# Binding a TetR/AcrR family regulator with a helical minibinder

A phenylalanine in a loop between two helices is the landmark of this site, on a TetR/AcrR family transcriptional regulator from Maritalea. Beside it lie an aspartate, a short helical stretch and a leucine, followed by a helix rich in alanine, serine and threonine. A 94-residue minibinder meets this surface mainly with its third and fourth helices.

The target sequence, which may be a single domain of the protein: MNIDALDKLDGKQRALFAAFQLFLQHGVDGTSIDEVVKVAAISRGGLYHHFASKDELYDAVLELYFLRGYSEFDLAVFDSLPFEAQKTTLTSAISSMFVDVTHRYGVDKARYFALYFDSLSRSEKFRRAVQKFYANVLAALENSAPSKQDAITFMRLVEGEIYFSTIYERTPDFTSLNPSED

The starting binder: SEEIKKEMEELIDKAEKIVEENPDEFDDDIKDKVKEAKKKVKSSSGGGSSKKKKEILESFVELITKLKNTKNPVTKELLELLAKILYKIVFYKP

Structure prediction before any mutation:
């Protein structure tokens, strides 16, 4: 879904997108329902028809923009791949996700992670979902890797590249993590 | 899931056009592999089995692996399309 399709979104979808953008820019506490209604170009009654509170809207934003990929992740297919294919799958998927997030929504990657980490402390449900996803991915990598340490090292290097690419405002570069430079 | 399949078909069609329009940049092996991947995407049922998803996924991983060492702009555009398809395969259940 991209910004160019905003006029095709229904009121619920516009509210979620507006809330997501405002949370990224101003934080959850710094965003009011009135701001969301204004940015989404919907009525206040229309918003409350879908979301009973700011907390309910926030949970829906987390579900749609952070957790949907995790909950829909096909662990069985991923676990069945050899380790080298798992590594390519993860790094390609991560690269595609960040291209999508930064280009489609115009989102600064640092603000995306600020909201992500704020939400880990703010929502136990969100924290547990994220922890489960990472545990499942790591377990699948451990099943296929030459050693458990190889799986752990790969995951840490991926996260480190995401971290440093965010600090240095650049696209993540995973070429050193995928054995193709021989 | 029907919407996801339609999106994947649109992306693989774009990828095939890139390869067909740039024969000097992509050899026959790459062209054949893109056509094979397209057939696998279009022939899958909406609810596709894990075995079929694995076969499709492996085709895309192989193709990305062959292409990721090149730096030219046309190959980069192709890689971005293939990565989007791979993402949809892995992060969307049937």
């Amino acid at each position: 879904m991209n910004i160019d399709a905003l006029d095709k979104l229904d009121g619920k979808q516009r509210a979620l997108f507006a809330a997501f953008q405002l949370f990224l820019q101003h934080g959850v506490d710094g965003t009011s329902i009135d701001e969301v209604v204004k940015v989404a170009a919907i009525s206040r009654g229309g918003l409350y028809h879908h979301f009973a509170s700011k907390d309910e809207l926030y949970d829906a934003v987390l579900e749609l923009y952070f957790l949907r990929g995790y909950s829909e992740f096909d662990l069985a297919v991923f676990d069945s791949l050899p380790f080298e294919a798992q590594k390519t799958t993860l790094t390609s998927a991560i690269s595609s996700m960040f291209v999508d997030v930064t280009h489609r929504y115009g989102v600064d990657k640092a603000r995306y992670f600020a909201l992500y980490f704020d939400s880990l402390s703010r929502s136990e449900k969100f924290r547990r979902a994220v922890q489960k996803f990472y545990a499942n991915v790591l377990a699948a990598l451990e099943n296929s890797a030459p050693s458990k340490q190889d799986a752990i090292t790969f995951m840490r290097l991926v996260e480190g590249e995401i971290y440093f690419s965010t600090i240095y405002e650049r696209t993540p570069d995973f070429t050193s993590l995928n054995p193709s430079e021989d | 899931s029907e919407e996801i399949k339609k999106e994947m078909e649109e992306l693989i069609d774009k990828a095939e056009k890139i390869v067909e329009e740039n024969p000097d940049e992509f050899d026959d092996d790459i062209k054949d592999k893109v056509k094979e991947a397209k057939k696998k995407v279009k022939s899958s049922s909406g609810g596709g089995s894990s075995k079929k998803k694995k076969e499709i996924l492996e085709s895309f991983v192989e193709l990305i692996t062959k292409l990721k060492n090149t730096k030219n702009p046309v190959t980069k555009e192709l890689l971005e399309l293939l990565a989007k398809i791979l993402y949809k395969i892995v992060f969307y259940k049937p």

All structures and effects on binding described here come from computational prediction, not measurement. Each trial alters the current lead, initially the starting binder, and is judged against it.

## The target surface from Asp74 to Ala93

Trial 1 makes the change L57W in binder helix 3, where Leu57 rests against the target's Leu81. Compared with the current lead, it produces far looser predicted binding. The model cannot place the variant reliably, so its contacts are unknown. The indole ring may be too bulky for a space that suits leucine.

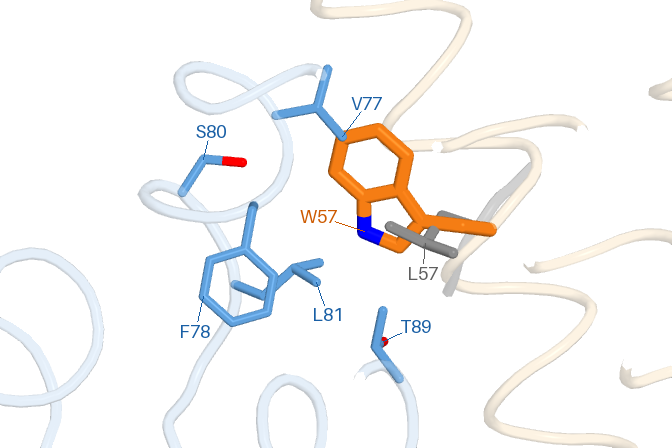
L57W laid onto the earlier design's pose near target Val77, Phe78 and Leu81, with the old side chain gray, the new one orange and target residues blue. Throughout, dashed lines are the polar contacts of just the one model drawn; the text counts only contacts that most of the models share.

Trial 2 combines L57M, again at the Leu81 contact, with Y87F in helix 4, where Tyr87 lies against target Ala93. The pair makes for a worse binder in the prediction, with no dependable bound arrangement. Methionine gives up leucine's branched shape and phenylalanine lacks tyrosine's hydroxyl; either could be responsible.

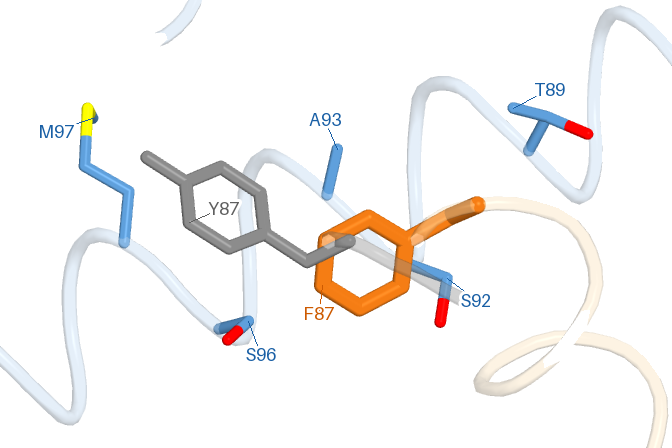
Y87F beside target Ser92, Ala93, Ser96 and Met97.

Trial 3 tests K53H in helix 3. Lys53 forms a salt bridge with target Asp74 and leans on Val77. The change is predicted to hurt binding greatly, and the variant's position on the target is uncertain. Histidine is shorter and mostly uncharged at neutral pH, so it probably cannot sustain the salt bridge. The starting binder remains the current lead.

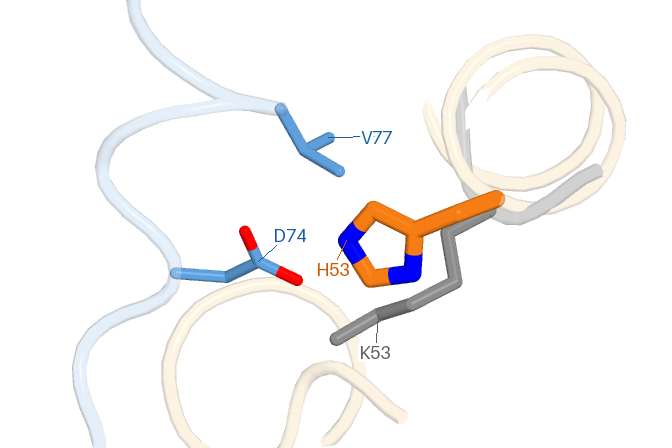
K53H laid onto the earlier design's pose, with target Asp74 and Val77.

## Contacts with Asn178, Ser92 and Phe73

Trial 4 introduces K68Q at the end of helix 3, where Lys68 touches Asn178 near the target's C terminus. It is a predicted improvement for binding and joins the current lead. Gln68 keeps the contact and adds a hydrogen bond, plausibly because two amides offer each other both donors and acceptors. Elsewhere, binder Tyr92 gains a backbone hydrogen bond with target Glu72, while binder Asn69 loses its hydrogen bond and contact with Ser180.

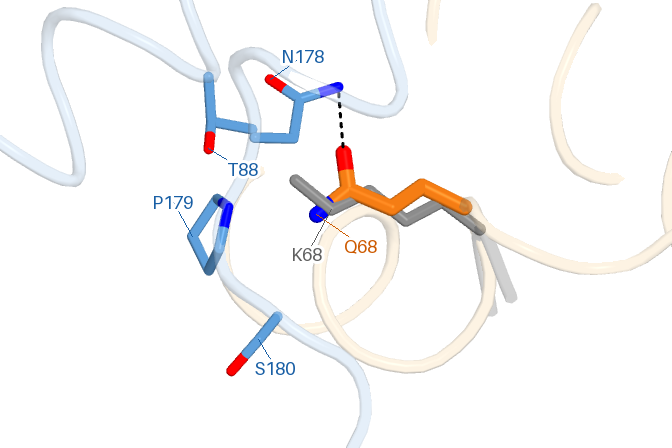
K68Q with target Thr88, Asn178, Pro179 and Ser180.

Trial 5 makes A83K in helix 4, where Ala83 sits against target Ser92. The modelled hold on the target stays about as it was, and the change is not kept. Lys83 still touches Ser92, and its flexible chain can presumably turn toward solvent. Binder Lys54 picks up a contact with Leu81 and Tyr87 one with Ser96, but Tyr92 loses its bond to Glu72.

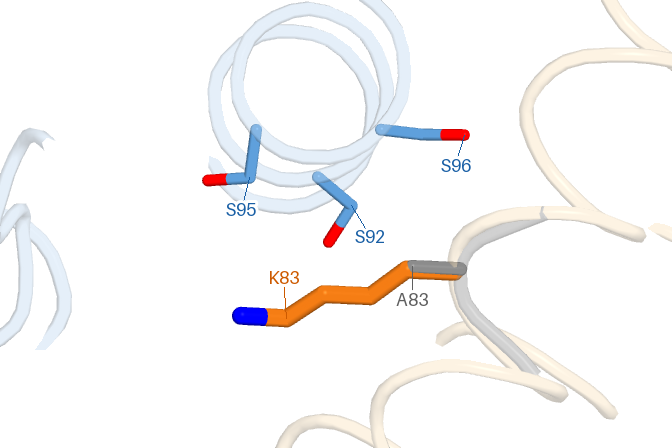
A83K with target Ser92, Ser95 and Ser96.

Trial 6 tests V90I near the end of helix 4. Val90 touches the landmark Phe73 and Thr89, and its backbone hydrogen-bonds to that of Asp74. The change produces tighter predicted binding and is carried forward. Ile90 preserves these interactions and extends its contacts to Asp74, Val77 and Phe78. The added methyl group appears to fill a largely hydrophobic recess, while the branching that valine provided is retained.

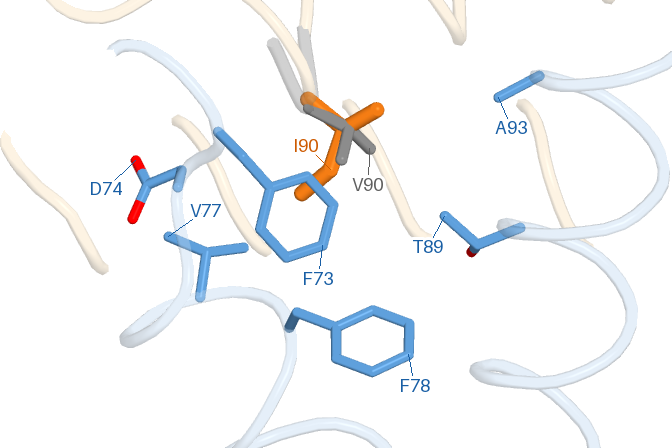
V90I among target Phe73, Asp74, Val77, Phe78 and Thr89.

## The binder's body and the rim of the site

Trial 7 makes M8I in helix 1, where Met8 has no lasting contact with the target. It makes for a worse binder in the model and is dropped. Ile8 is also away from the target, yet binder Leu57 loses Leu81. Contacts appear from binder Thr65 to Glu181 and Tyr87 to Ser96, and Gln68 bonds to the Pro179 backbone. A stiffer, branched side chain may shift the binder's helices, though the contacts do not establish a cause.

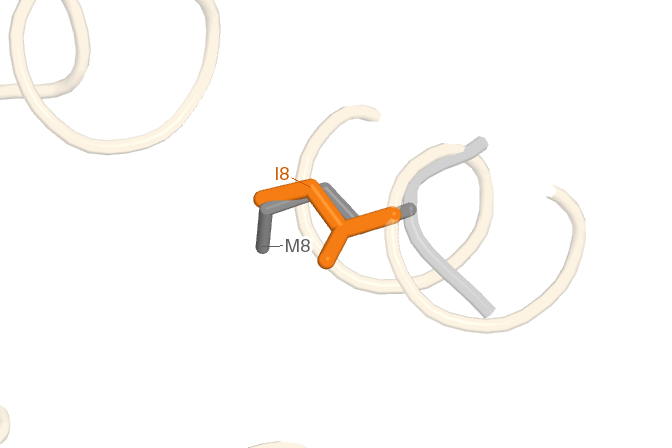
M8I, with no target residue near enough to be drawn.

Trial 8 tests S50Q in helix 3, where Ser50 only grazes target Val77. The change neither clearly helps nor hurts predicted binding, and serine stays. Gln50 reaches both Ala76 and Val77, but a flexible polar side chain at the rim probably gains little by touching them.

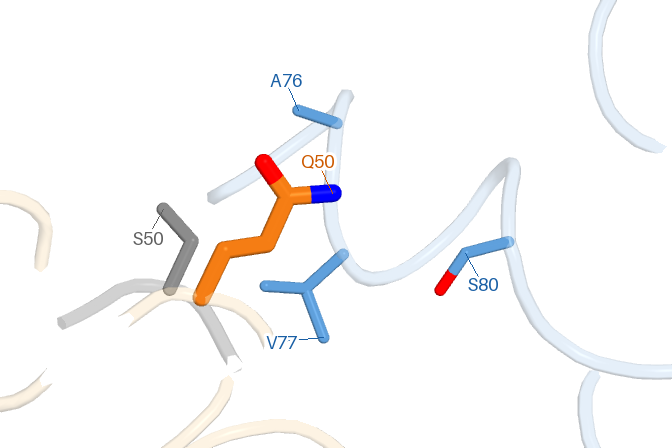
S50Q with target Ala76, Val77 and Ser80.

Trial 9 returns to the binder alanine facing Ser92 with A83S. This is a neutral change for computed binding and is not adopted. Ser83 keeps the same contact, and its hydroxyl finds no steady hydrogen-bond partner on the target, which may explain why it adds nothing.

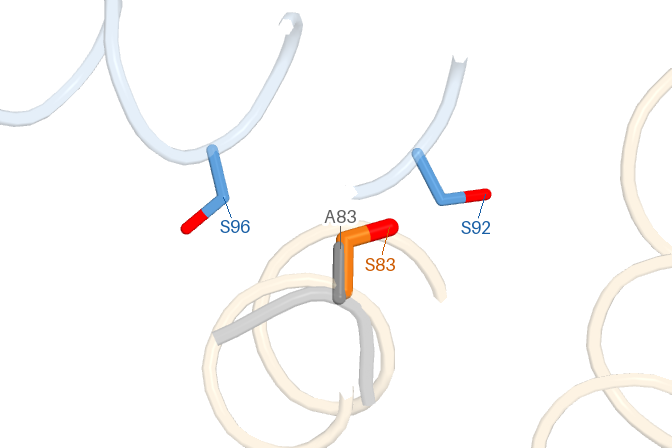
A83S with target Ser92 and Ser96.

## Around Leu81 and across the binder

Trial 10 pairs E58L in helix 3 with Y92G in the binder's tail. Glu58 lies against target Leu81, and Tyr92 makes a backbone hydrogen bond with Glu72. Together the changes leave the predicted hold tighter, and both enter the current lead. Leu58 keeps the Leu81 contact, whereas Gly92 only brushes Glu72 and binder Lys93 stops resting against it. Replacing a carboxylate with a hydrocarbon beside a leucine is an attractive explanation, but the glycine may contribute too.

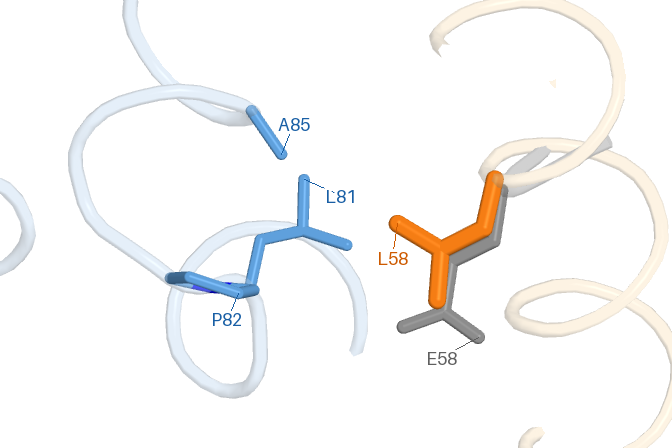
E58L with target Leu81, Pro82 and Ala85.

Trial 11 makes K54L and T65L, both in helix 3. Lys54 hydrogen-bonds to the backbone of target Ser80 and touches Ser80 and Leu81; Thr65 has only a glancing contact with Thr88. The pair produces far looser predicted binding, with no trustworthy placement on the target. A leucine side chain cannot donate the hydrogen bond to Ser80, which makes K54L a suspect, although T65L cannot be cleared.

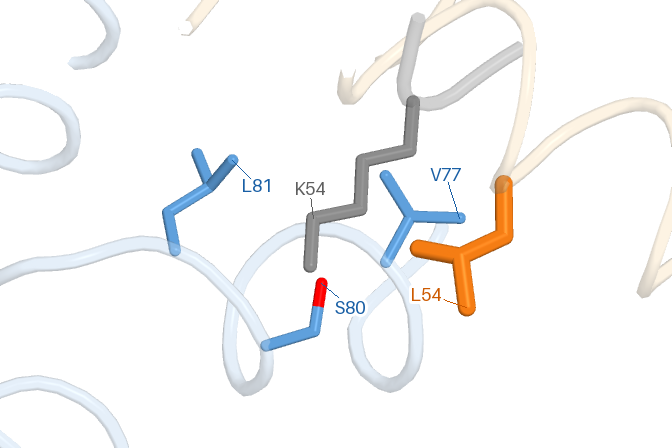
K54L with target Val77, Ser80 and Leu81.

Trial 12 combines K51E, at a helix 3 position with no steady target contact, with A83K opposite Ser92. They make for an essentially unchanged binder in the prediction, and neither is kept. Glu51 stays clear of the target and Lys83 touches Ser92, again apparently tolerated. Binder Gly92 and Lys93 gain backbone hydrogen bonds with Glu72, and Lys93 rests against it once more, while binder Leu86 loses target Ala93.

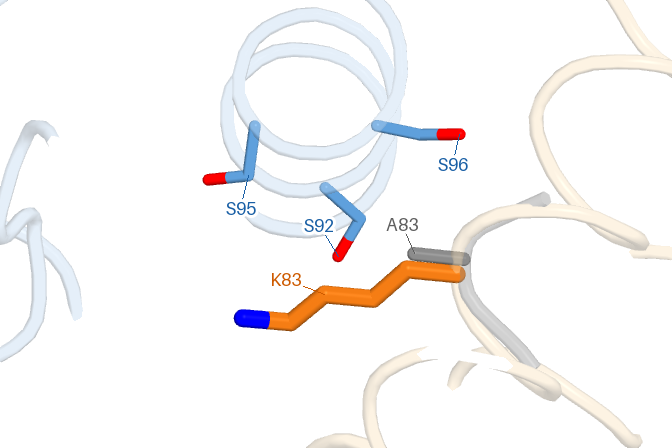
A83K beside target Ser92, Ser95 and Ser96.

Trial 13 tests T75V in helix 4, where Thr75 does not regularly meet the target. It neither helps nor hurts modelled binding appreciably, so threonine stays. Valine is similar in shape and likewise remains outside the interface. New contacts from binder Asn69 to Thr175 and Glu80 to Val99 bring no evident benefit.

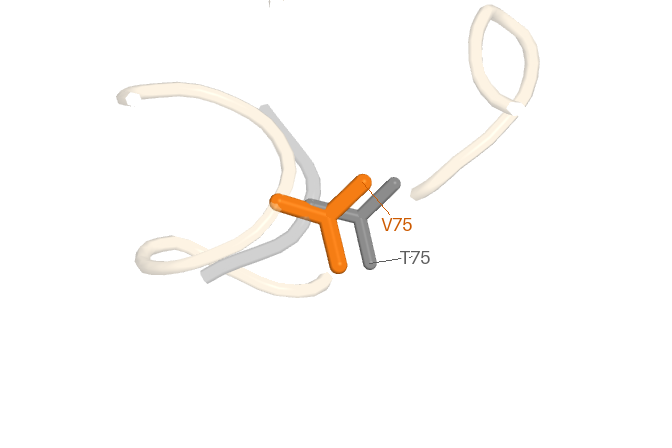
T75V, with no target residue close enough to be shown.

Trial 14 introduces L57K and I64M in helix 3, where Leu57 meets target Leu81 and Ile64 meets Thr88. The pair is a large setback for predicted binding, and the model finds no convincing complex. A charge at position 57 would sit poorly against Leu81, and methionine may fit Thr88 less snugly. Their shares cannot be separated, but every variant that replaces Leu57 has fared worse.

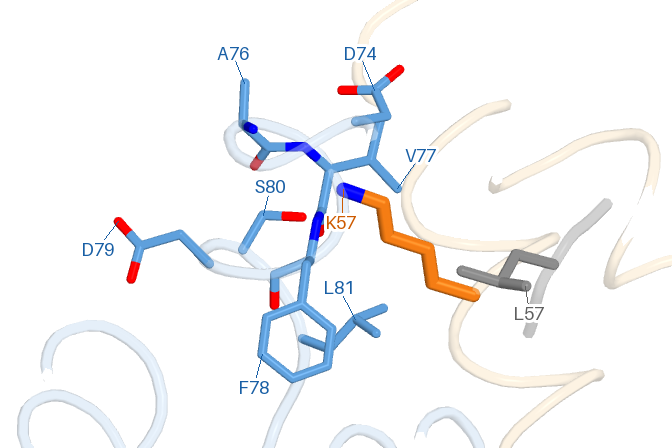
L57K laid onto the earlier design's pose, with target residues Asp74, Val77, Phe78 and Leu81.

Trial 15 makes L58K alone, replacing the other binder leucine that rests on Leu81. It leaves the predicted hold far looser, and Leu58 stays. Lys58 has no steady target contact, and neighboring Lys54 loses both Leu81 and its bond to the Ser80 backbone. Binder Leu86 also loses Ala93, although Tyr87 gains Ser96. Lysine probably turns toward water and unsettles this patch. Glutamate did keep the Leu81 contact, so the two charged residues do not behave alike here.

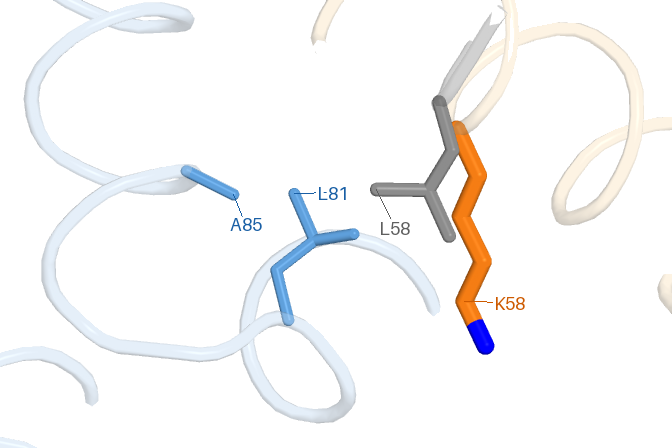
L58K with target Leu81 and Ala85.

## Helix 2 and the face opposite Ser92 and Ser96

Trial 16 reverses a charge with D32K in helix 2, where Asp32 lies outside the interface. It produces about equivalent predicted binding and is not retained. Lys32 also makes no steady target contact, which probably accounts for the tolerance. Binder Gln68 gains a hydrogen bond to the Asn178 backbone and Asn69 one to Ser180, without a clear effect.

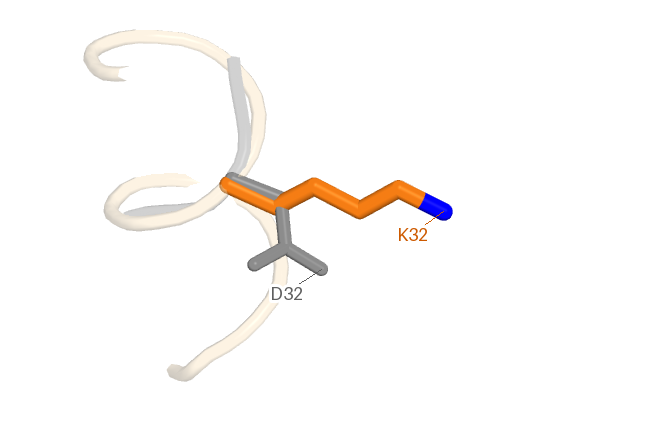
D32K, with no target residue within drawing range.

Trial 17 makes A83L and K84E in helix 4. Ala83 contacts target Ser92, and Lys84 skims Ser96. The pair makes for a far worse binder in the prediction and is discarded. Leu83 keeps Ser92 and adds a hydrogen bond from its backbone to Ser96, which Glu84 still only skims. Binder Tyr87 gains Ser96 and Met97, and Asn69 gains Thr175, but Ile90 loses Val77, Leu86 loses Ala93 and Lys54 loses Leu81, suggesting that the binder has shifted. Since lysine is tolerated at position 83, length alone is an unlikely cause; leucine's branching or the charge reversal at 84 could be responsible.

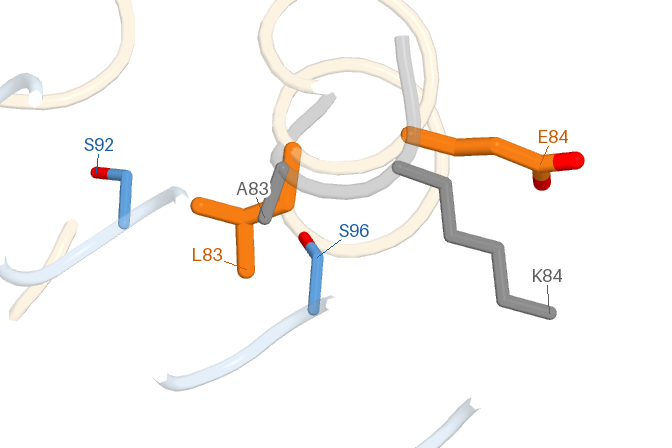
A83L and K84E with target Ser92 and Ser96.

## What the target wants from a binder

The best design is the one from trial 10, carrying K68Q, V90I, E58L and Y92G. It is predicted to bind far better than the starting binder, and its interface is modelled with confidence.

Its sequence: SEEIKKEMEELIDKAEKIVEENPDEFDDDIKDKVKEAKKKVKSSSGGGSSKKKKEILLSFVELITKLQNTKNPVTKELLELLAKILYKIIFGKP

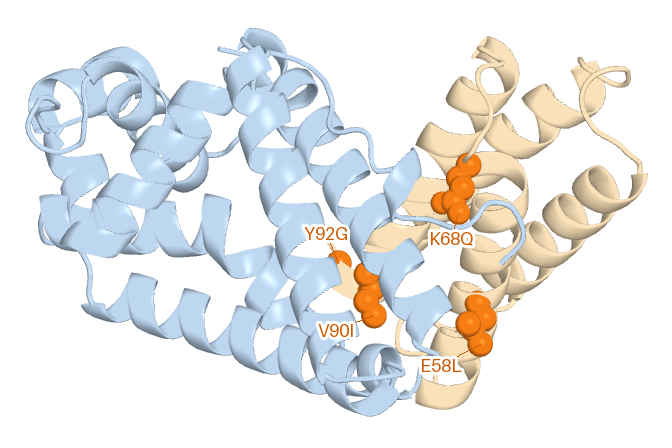
The final complex, with the target pale blue, the binder pale orange and side chains that differ from the start as orange spheres.

The predictions favor close hydrophobic packing around the target's Phe73 and Leu81. At binder position 90, isoleucine is preferred to valine and reaches Val77 and Phe78. Beside it, Phe91 meets target Gly69, Phe73, Ala93 and Phe133, and Leu86 meets Thr89, Ser92 and Ala93. Leucines at 57 and 58 cover Leu81, while Val61 and Ile64 continue the strip over Ala85 and Thr88. Phe91, Leu86 and Val61 were never varied, so their roles rest on modelled contacts alone.

Around this core, the predictions favor polar side chains with specific partners: lysine at 53 for Asp74, glutamine at 68 for Asn178 and, less certainly, lysine at 54 for the Ser80 backbone. Position 83 accepts alanine, serine or lysine, and the substitutions tried at 32, 50, 51 and 75 make little difference.

The predictions argue against tryptophan at 57, lysine at 58, histidine at 53 and isoleucine at 8, even though that last position lies away from the target. They also disfavor the pairs L57M with Y87F, K54L with T65L, L57K with I64M, and A83L with K84E. Extra contacts at the rim bring little predicted benefit by themselves, and the favored designs keep the packing around Phe73 and Leu81 intact.